A minibinder for a bacterial DUF6917 domain

The edge of a β-strand poses a mixed chemical problem. Its backbone groups need precisely placed hydrogen-bond partners, while nearby hydrophobic side chains must be covered without stranding polar ones away from water. The site on this bacterial DUF6917 domain-containing protein is such an edge, flanked by loops. An 80-residue binder meets it with its fourth strand, its first helix and its own loops.

Target sequence: MGDPYKTGMFKGVNPYVRKKPLKGKIIVVLDGKYEERGLKLIVQPSRCIKVGEVHELIITDEARGPGDIVNRIAYVGFFEVKESAVIVSGDEVKINGRVVGKIAGYDETHMPNHYNIVVNAPELVTGNEMGIELDSEIVIG

Starting binder: QDVTLRVRRLGDNRYRVEIPEIGRSVDVTATQAGDDRVVVIIHADVDLPADLALAIVKSVKKAKLAGEDVSARYRVRNLN

A model of the two together, with the target as the first chain:
Amino acid sequence: MGDPYKTGMFKGVNPYVRKKPLKGKIIVVLDGKYEERGLKLIVQPSRCIKVGEVHELIITDEARGPGDIVNRIAYVGFFEVKESAVIVSGDEVKINGRVVGKIAGYDETHMPNHYNIVVNAPELVTGNEMGIELDSEIVIG
Amino acid sequence: QDVTLRVRRLGDNRYRVEIPEIGRSVDVTATQAGDDRVVVIIHADVDLPADLALAIVKSVKKAKLAGEDVSARYRVRNLN
Repeated sequence: MGDPYKTGMFKGVNPYVRKKPLKGKIIVVLDGKYEERGLKLIVQPSRCIKVGEVHELIITDEARGPGDIVNRIAYVGFFEVKESAVIVSGDEVKINGRVVGKIAGYDETHMPNHYNIVVNAPELVTGNEMGIELDSEIVIG
Repeated sequence: QDVTLRVRRLGDNRYRVEIPEIGRSVDVTATQAGDDRVVVIIHADVDLPADLALAIVKSVKKAKLAGEDVSARYRVRNLN
């Protein structure tokens, strides 16, 4: 008769870490698209984003990731961070509770002013076309 | 780093912001939303620094509320 408690052999079992979502609000709505923007996404998949920072949200339909060049884009807007978080490529982006897409990566052309946070989405839709208004809620992760 | 924003009304809700220091202009829609809110949409075909975008919003809101053209000066970092 075997002792079921003898099977506790999970030596080295790693705990997982659940990160909290980033929360912010839209403070600028944009309406523009480019076909050959040439954004170069940095190779790092994550960024620490702090309360009070203002960053730009951009959509691409090119299914890109860290280190890639992104050409087809639609501008969504700028948002002010209300709750700090680490954001990671692949994190889901929601505006007013609706899914926009998943983070592709980051362009640092305008640092230290702001990041361009680039999101993979199925279609190029601008902030204006989404019907985003001032103070729309954004949640990432 | 100093820029001049010259806001000219094109129509009821449409404005043009001219920025002579960088040789560019940006079209903007400003629409009354509710009692005391103005929704401002920047129709940008250029990549804008965040502080410039905010200055544009402020200047257009001022022009909307005043019912006249507005000129304002701002300090903007990294116009790259």

All structures and changes in binding described here are computed predictions, with no measurement to confirm them. Each mutant is made from, and compared with, the baseline, meaning the best design so far.

1. The first mutant combines I41→H, D47→N and L54→F. The binder's strand residue I41 rests against target V29 and N128, and its helix residue L54 against target I27. Its loop residue D47 contacts target H110, hydrogen-bonds to N116 and forms a salt bridge with target R37, close to the acidic E56 and D107. Computed binding goes down sharply, and the baseline stays. The mutant has no reliable bound structure, so no single mutation can be blamed.

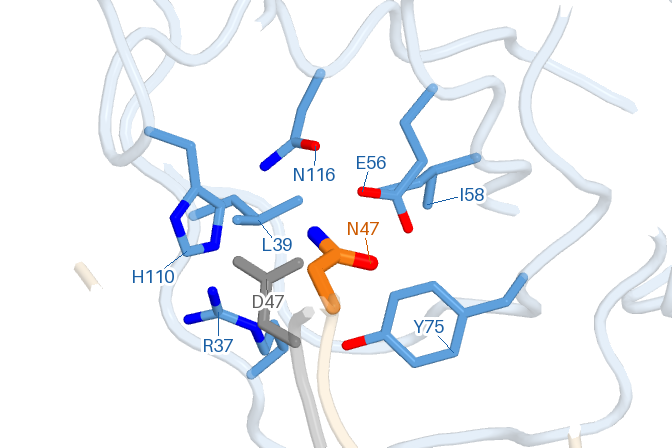
D47→N laid onto the baseline pose, with the old side chain gray, the new one orange and target residues, including R37, E56, H110 and N116, blue. Each close-up shows one of several predicted models, with close polar atoms joined by dashes; only those that persist from model to model count as bonds in the text.

2. V39→H alters a fourth-strand residue that has no steady contact with the target. The modelled interface improves greatly, and this mutant becomes the baseline. H39 lies against target V29 and E133 and hydrogen-bonds to the backbone of L134. The imidazole probably supplies both reach and a polar group that valine lacks.

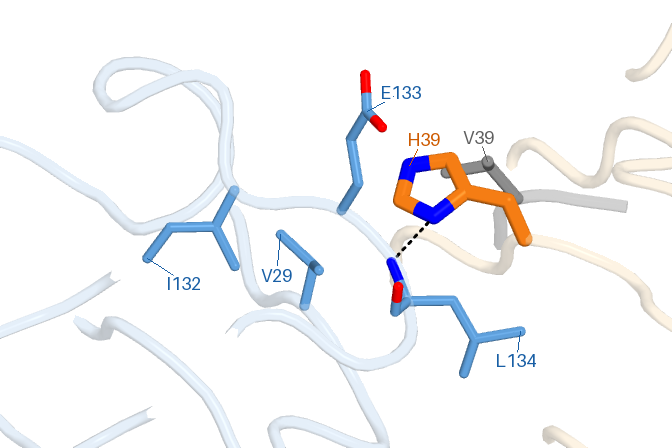
V39→H beside target V29, I132, E133 and L134.

3. H39→Y exchanges that histidine, with its bond to target L134, for a larger ring. By the model, the mutant is far less likely to bind, so histidine stays. Tyrosine touches target V29, I132, E133 and L134, but its hydrogen bond goes to the backbone of I132. The placement of the bond seems to matter more than the extent of packing.

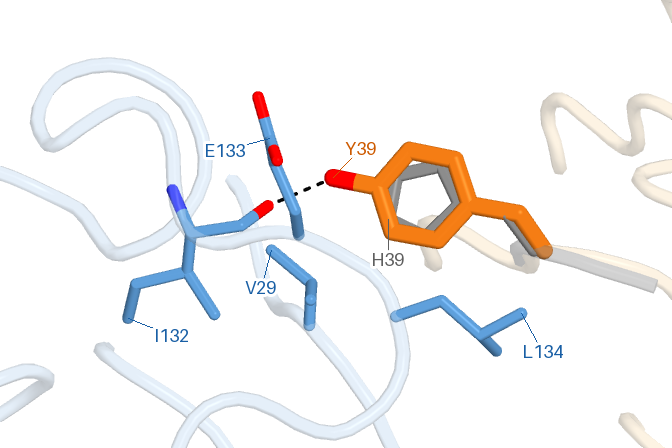
H39→Y beside target V29, I132, E133 and L134.

4. N80→Y changes the binder's last residue, which only brushes target T109 and H110. Computed binding holds about level, and the mutation is not kept. Y80 hydrogen-bonds to target H110 through its own backbone, while binder R77 trades a bond to target N113 for one to P112. The ring itself appears to add little.

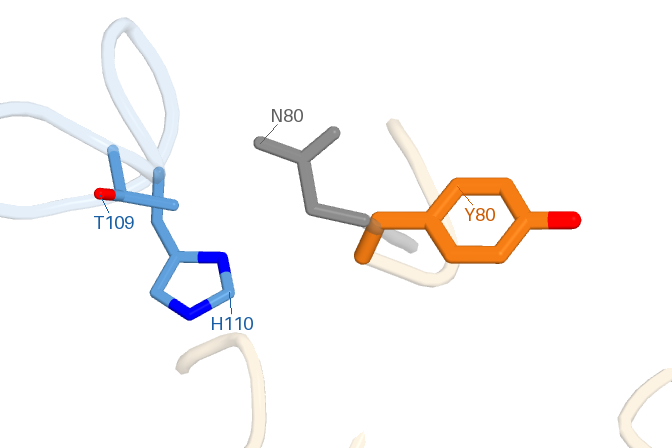
N80→Y with target T109 and H110.

5. V38→K places a charge in the fourth strand, where valine grazes target L134. The modelled interface deteriorates severely, and valine is retained. The binder sits in a different pose, with K38 in faint contact with target M111 and N113. A long, charged side chain may be incompatible with the original seating of the strand.

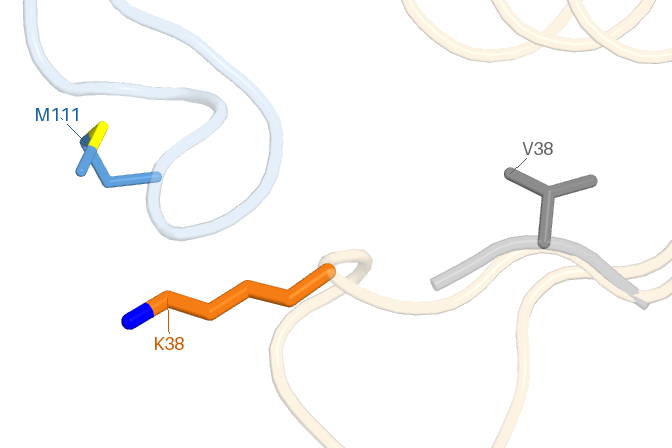
V38→K near target M111, with the baseline binder laid onto the mutant's pose.

6. R37→D, D45→S and P49→T come together. Binder R37, in the fourth strand, leans on target L134 and forms a salt bridge with D135. In the following loop, D45 skims target Y34 and Y75, and P49 meets target H110. Computed binding goes down steeply, and none of the mutations is kept. No dependable pose emerges. Placing an acid by target D135 is a plausible cause, but that change is not tested alone.

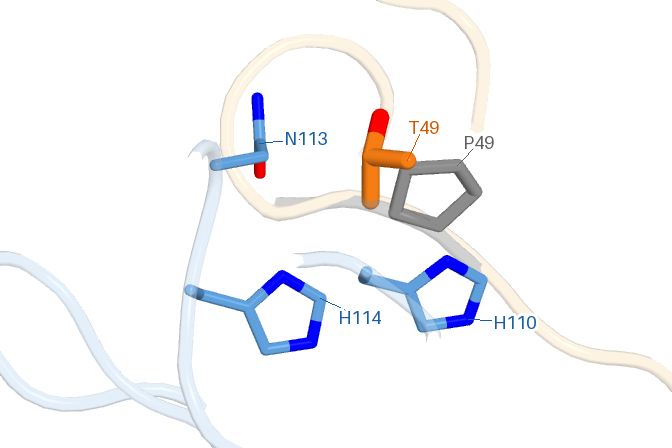
P49→T with target H110, N113 and H114.

7. V40→A trims a fourth-strand residue whose backbone pairs with that of target V29. The model rates this mutant much more likely to bind, making it the new baseline. The backbone bond persists, and binder H39 loses its contact with target V29, so the contacts do not explain the gain. A smaller side chain may let the binder's strand settle more comfortably.

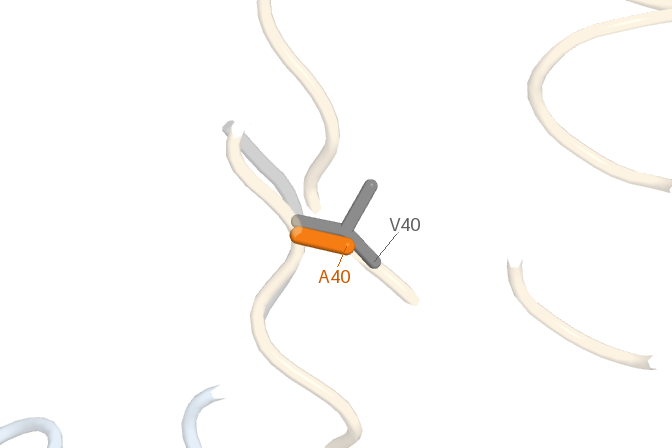
V40→A, with no target residue close enough to be drawn.

8. This mutant carries A33→V in the third strand and V46→F and D47→G in the loop before the helix. A33 lightly touches target L134, and V46 target Y75. D47 contacts target R37, Y75, H110 and N116, still near the two acids. Computed binding goes up, and all three mutations enter the baseline. V33 now packs against target L134, F46 remains marginal, and the G47 backbone hydrogen-bonds to target Y75. Added hydrophobic contact and relief of charge repulsion may outweigh the lost salt bridge, though the contributions cannot be separated.

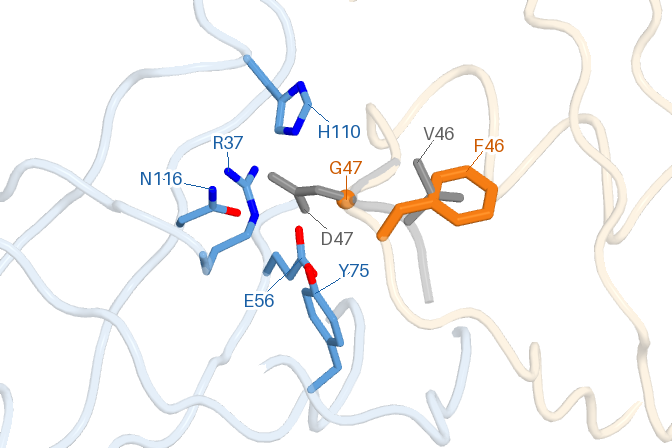
D47→G and V46→F with target R37, E56, Y75, H110 and N116.

9. H39→I puts a hydrocarbon side chain where histidine touches target E133 and bonds to the L134 backbone. The modelled interface deteriorates markedly, and H39 remains. Isoleucine contacts both target residues but cannot form the hydrogen bond. As with tyrosine, packing apparently cannot replace that interaction.

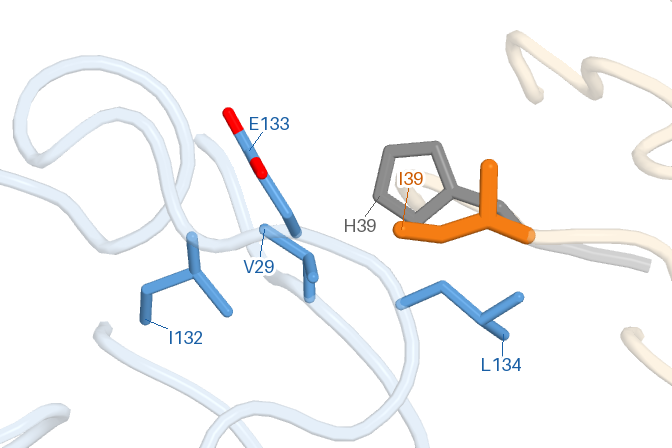
H39→I beside target V29, I132, E133 and L134.

10. A50→Q lengthens a helix residue that sits against target V54, F78 and H114, its backbone bonded to N113 and H114. The mutant is about as likely to bind, by the model, and alanine stays. Glutamine keeps the same neighbours and bonds to the backbone of target N113, while binder D51, R77 and N78 lose hydrogen bonds. Gains and losses may cancel.

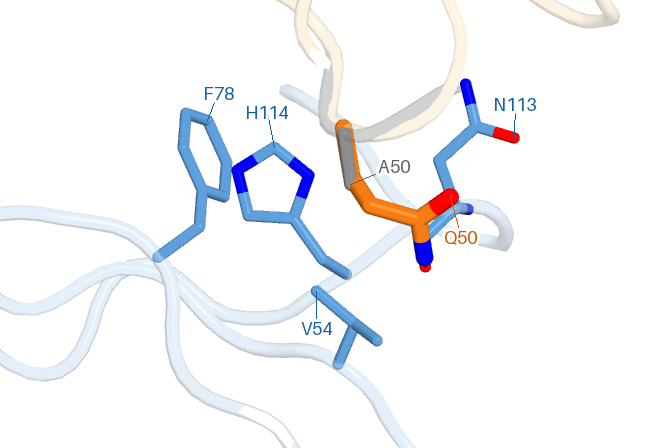
A50→Q among target V54, F78, N113 and H114.

11. A40→V restores valine at a position whose backbone pairs with target V29. Computed binding goes down, so the baseline keeps alanine. V40 makes only slight contact with V29, binder V33 loses its packing against target L134, and binder A44 its backbone bond to target D31. These scattered losses suggest that the branched side chain disturbs how the strands sit.

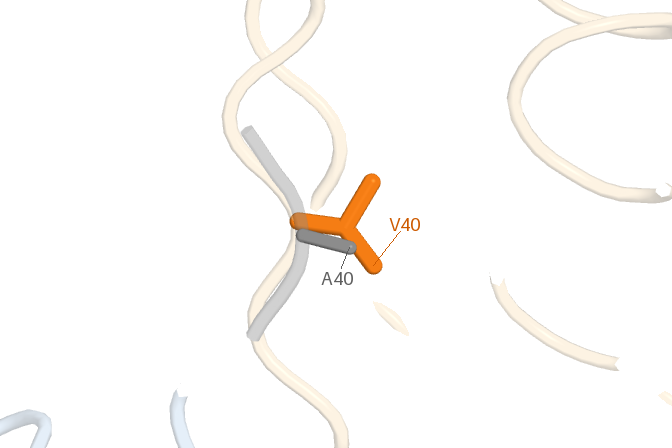
A40→V, with no target residue within drawing distance.

12. I42→Y enlarges a fourth-strand residue that contacts target V28 and pairs with the backbones of V29 and D31. The modelled interface deteriorates, and the mutant is set aside. Tyrosine preserves those contacts and reaches target L30, and the binder's tail gains bonds to target N113. However, binder A44, G47 and P49 lose contacts with target D31, Y75 and H110, respectively. The ring may displace the end of the strand and the loop beyond it.

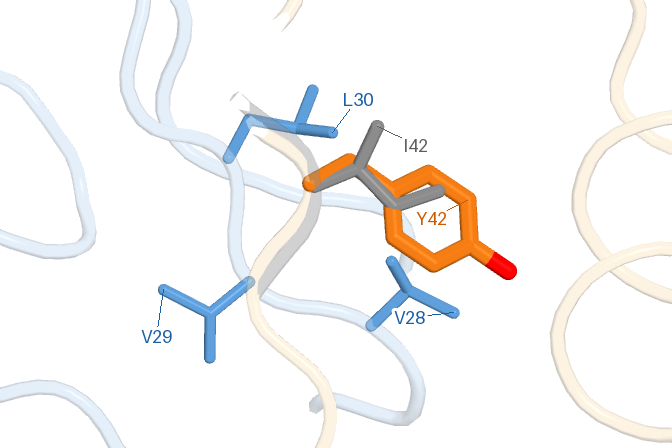
I42→Y against target V28, V29 and L30.

13. D51→F, A53→L and L54→F add bulk to the helix. D51 hydrogen-bonds to target N113, A53 touches target F78, and L54 touches target I27. By the model, this mutant is much less likely to bind, and the baseline stands. L53 additionally reaches target V28, and F54 target V54, but F51 scarcely meets N113, which also loses its bonds to binder A50 and R77. Lost polar contacts and crowding are both plausible causes, and no mutation is isolated.

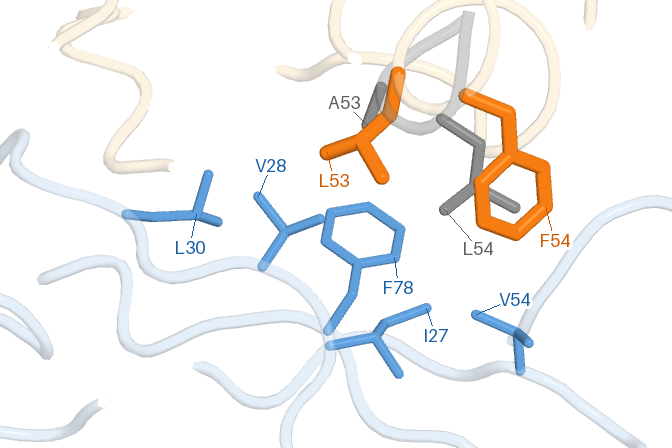
L54→F and A53→L with target I27, V28, L30, V54 and F78.

14. N80→H revisits the terminal residue and its glancing contact with target H110. Computed binding is essentially unchanged, and asparagine stays. Histidine finds no steady partner, consistent with a chain end that contributes little.

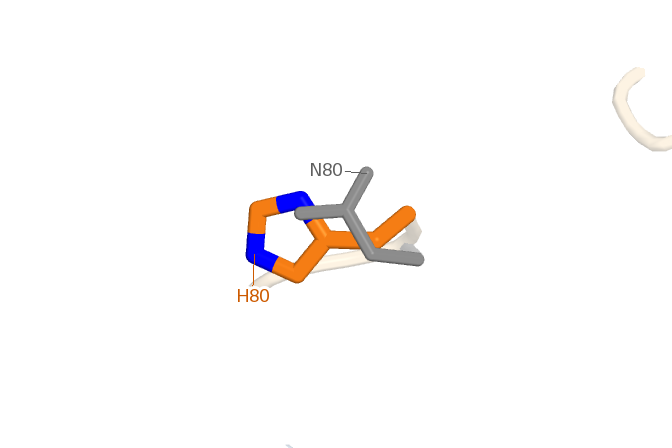
N80→H, with no target residue near enough to be shown.

15. F46→Y, P49→D and R73→E are combined. In the binder's loop, F46 grazes target Y75 and P49 rests on target H110 and N113, while R73, in the fifth strand, has no steady target contact. The modelled interface is about as good as before, and the baseline is retained. D49 hydrogen-bonds to H110 and still touches N113, Y46 stays peripheral, and E73 finds no partner. The new bond may offset those lost by binder A44 and N78.

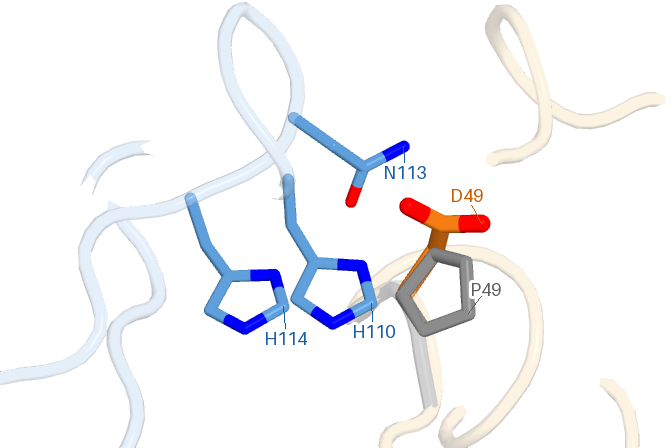
P49→D with target H110, N113 and H114.

16. R77→K conserves the charge of a tail residue whose backbone bonds to target N113. Computed binding hardly moves, and arginine stays. Lysine only brushes target P112 and N113, and binder N78 loses its bond to target H110, suggesting that these tail contacts carry little weight.

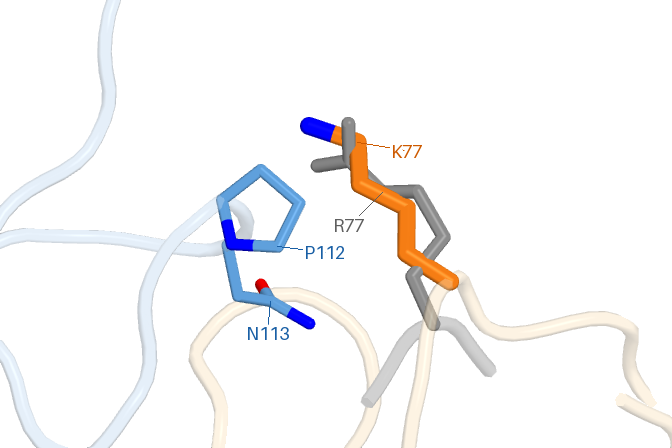
R77→K with target P112 and N113.

The best design overall is mutant 8, which carries A33→V, V39→H, V40→A, V46→F and D47→G. Its interface is predicted with confidence, and by the model it is far more likely to bind than the starting binder.

Final binder: QDVTLRVRRLGDNRYRVEIPEIGRSVDVTATQVGDDRVHAIIHADFGLPADLALAIVKSVKKAKLAGEDVSARYRVRNLN

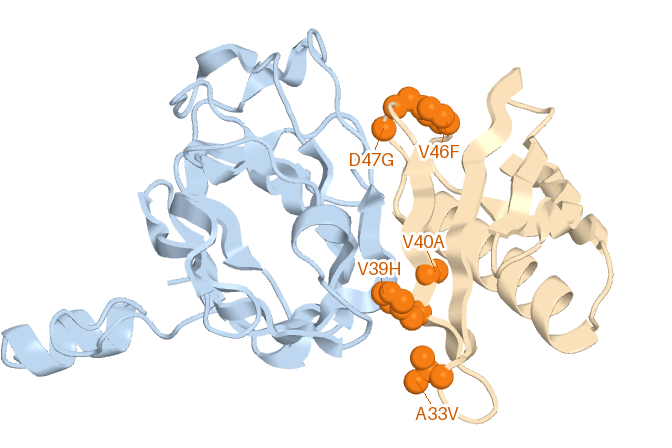
The final complex, with the target pale blue, the binder pale orange and the side chains that differ from the start as orange spheres.

The predictions favor a binder strand whose positions 40, 42 and 44 pair with the backbone of target V29 and D31. Single mutations give the clearest preferences: histidine at 39, bonded to the backbone of target L134, a small alanine at 40, valine over lysine at 38, and isoleucine over tyrosine at 42. Combined mutations give weaker support to V33 and R37 beside target L134 and D135, to hydrophobic I41, and to glycine at 47 near the target's acids. On the helix, the favored set is A53 and L54 against target F78 and I27, with polar D51 facing target N113.

Binder positions 50, 77 and 80 tolerate the substitutions tried, with no predicted gain. The changes to avoid, by the model, are replacing H39 with tyrosine or isoleucine, enlarging the side chains at 38, 40 or 42, and loading the helix with several bulky hydrophobic residues at the expense of its hydrogen bonds.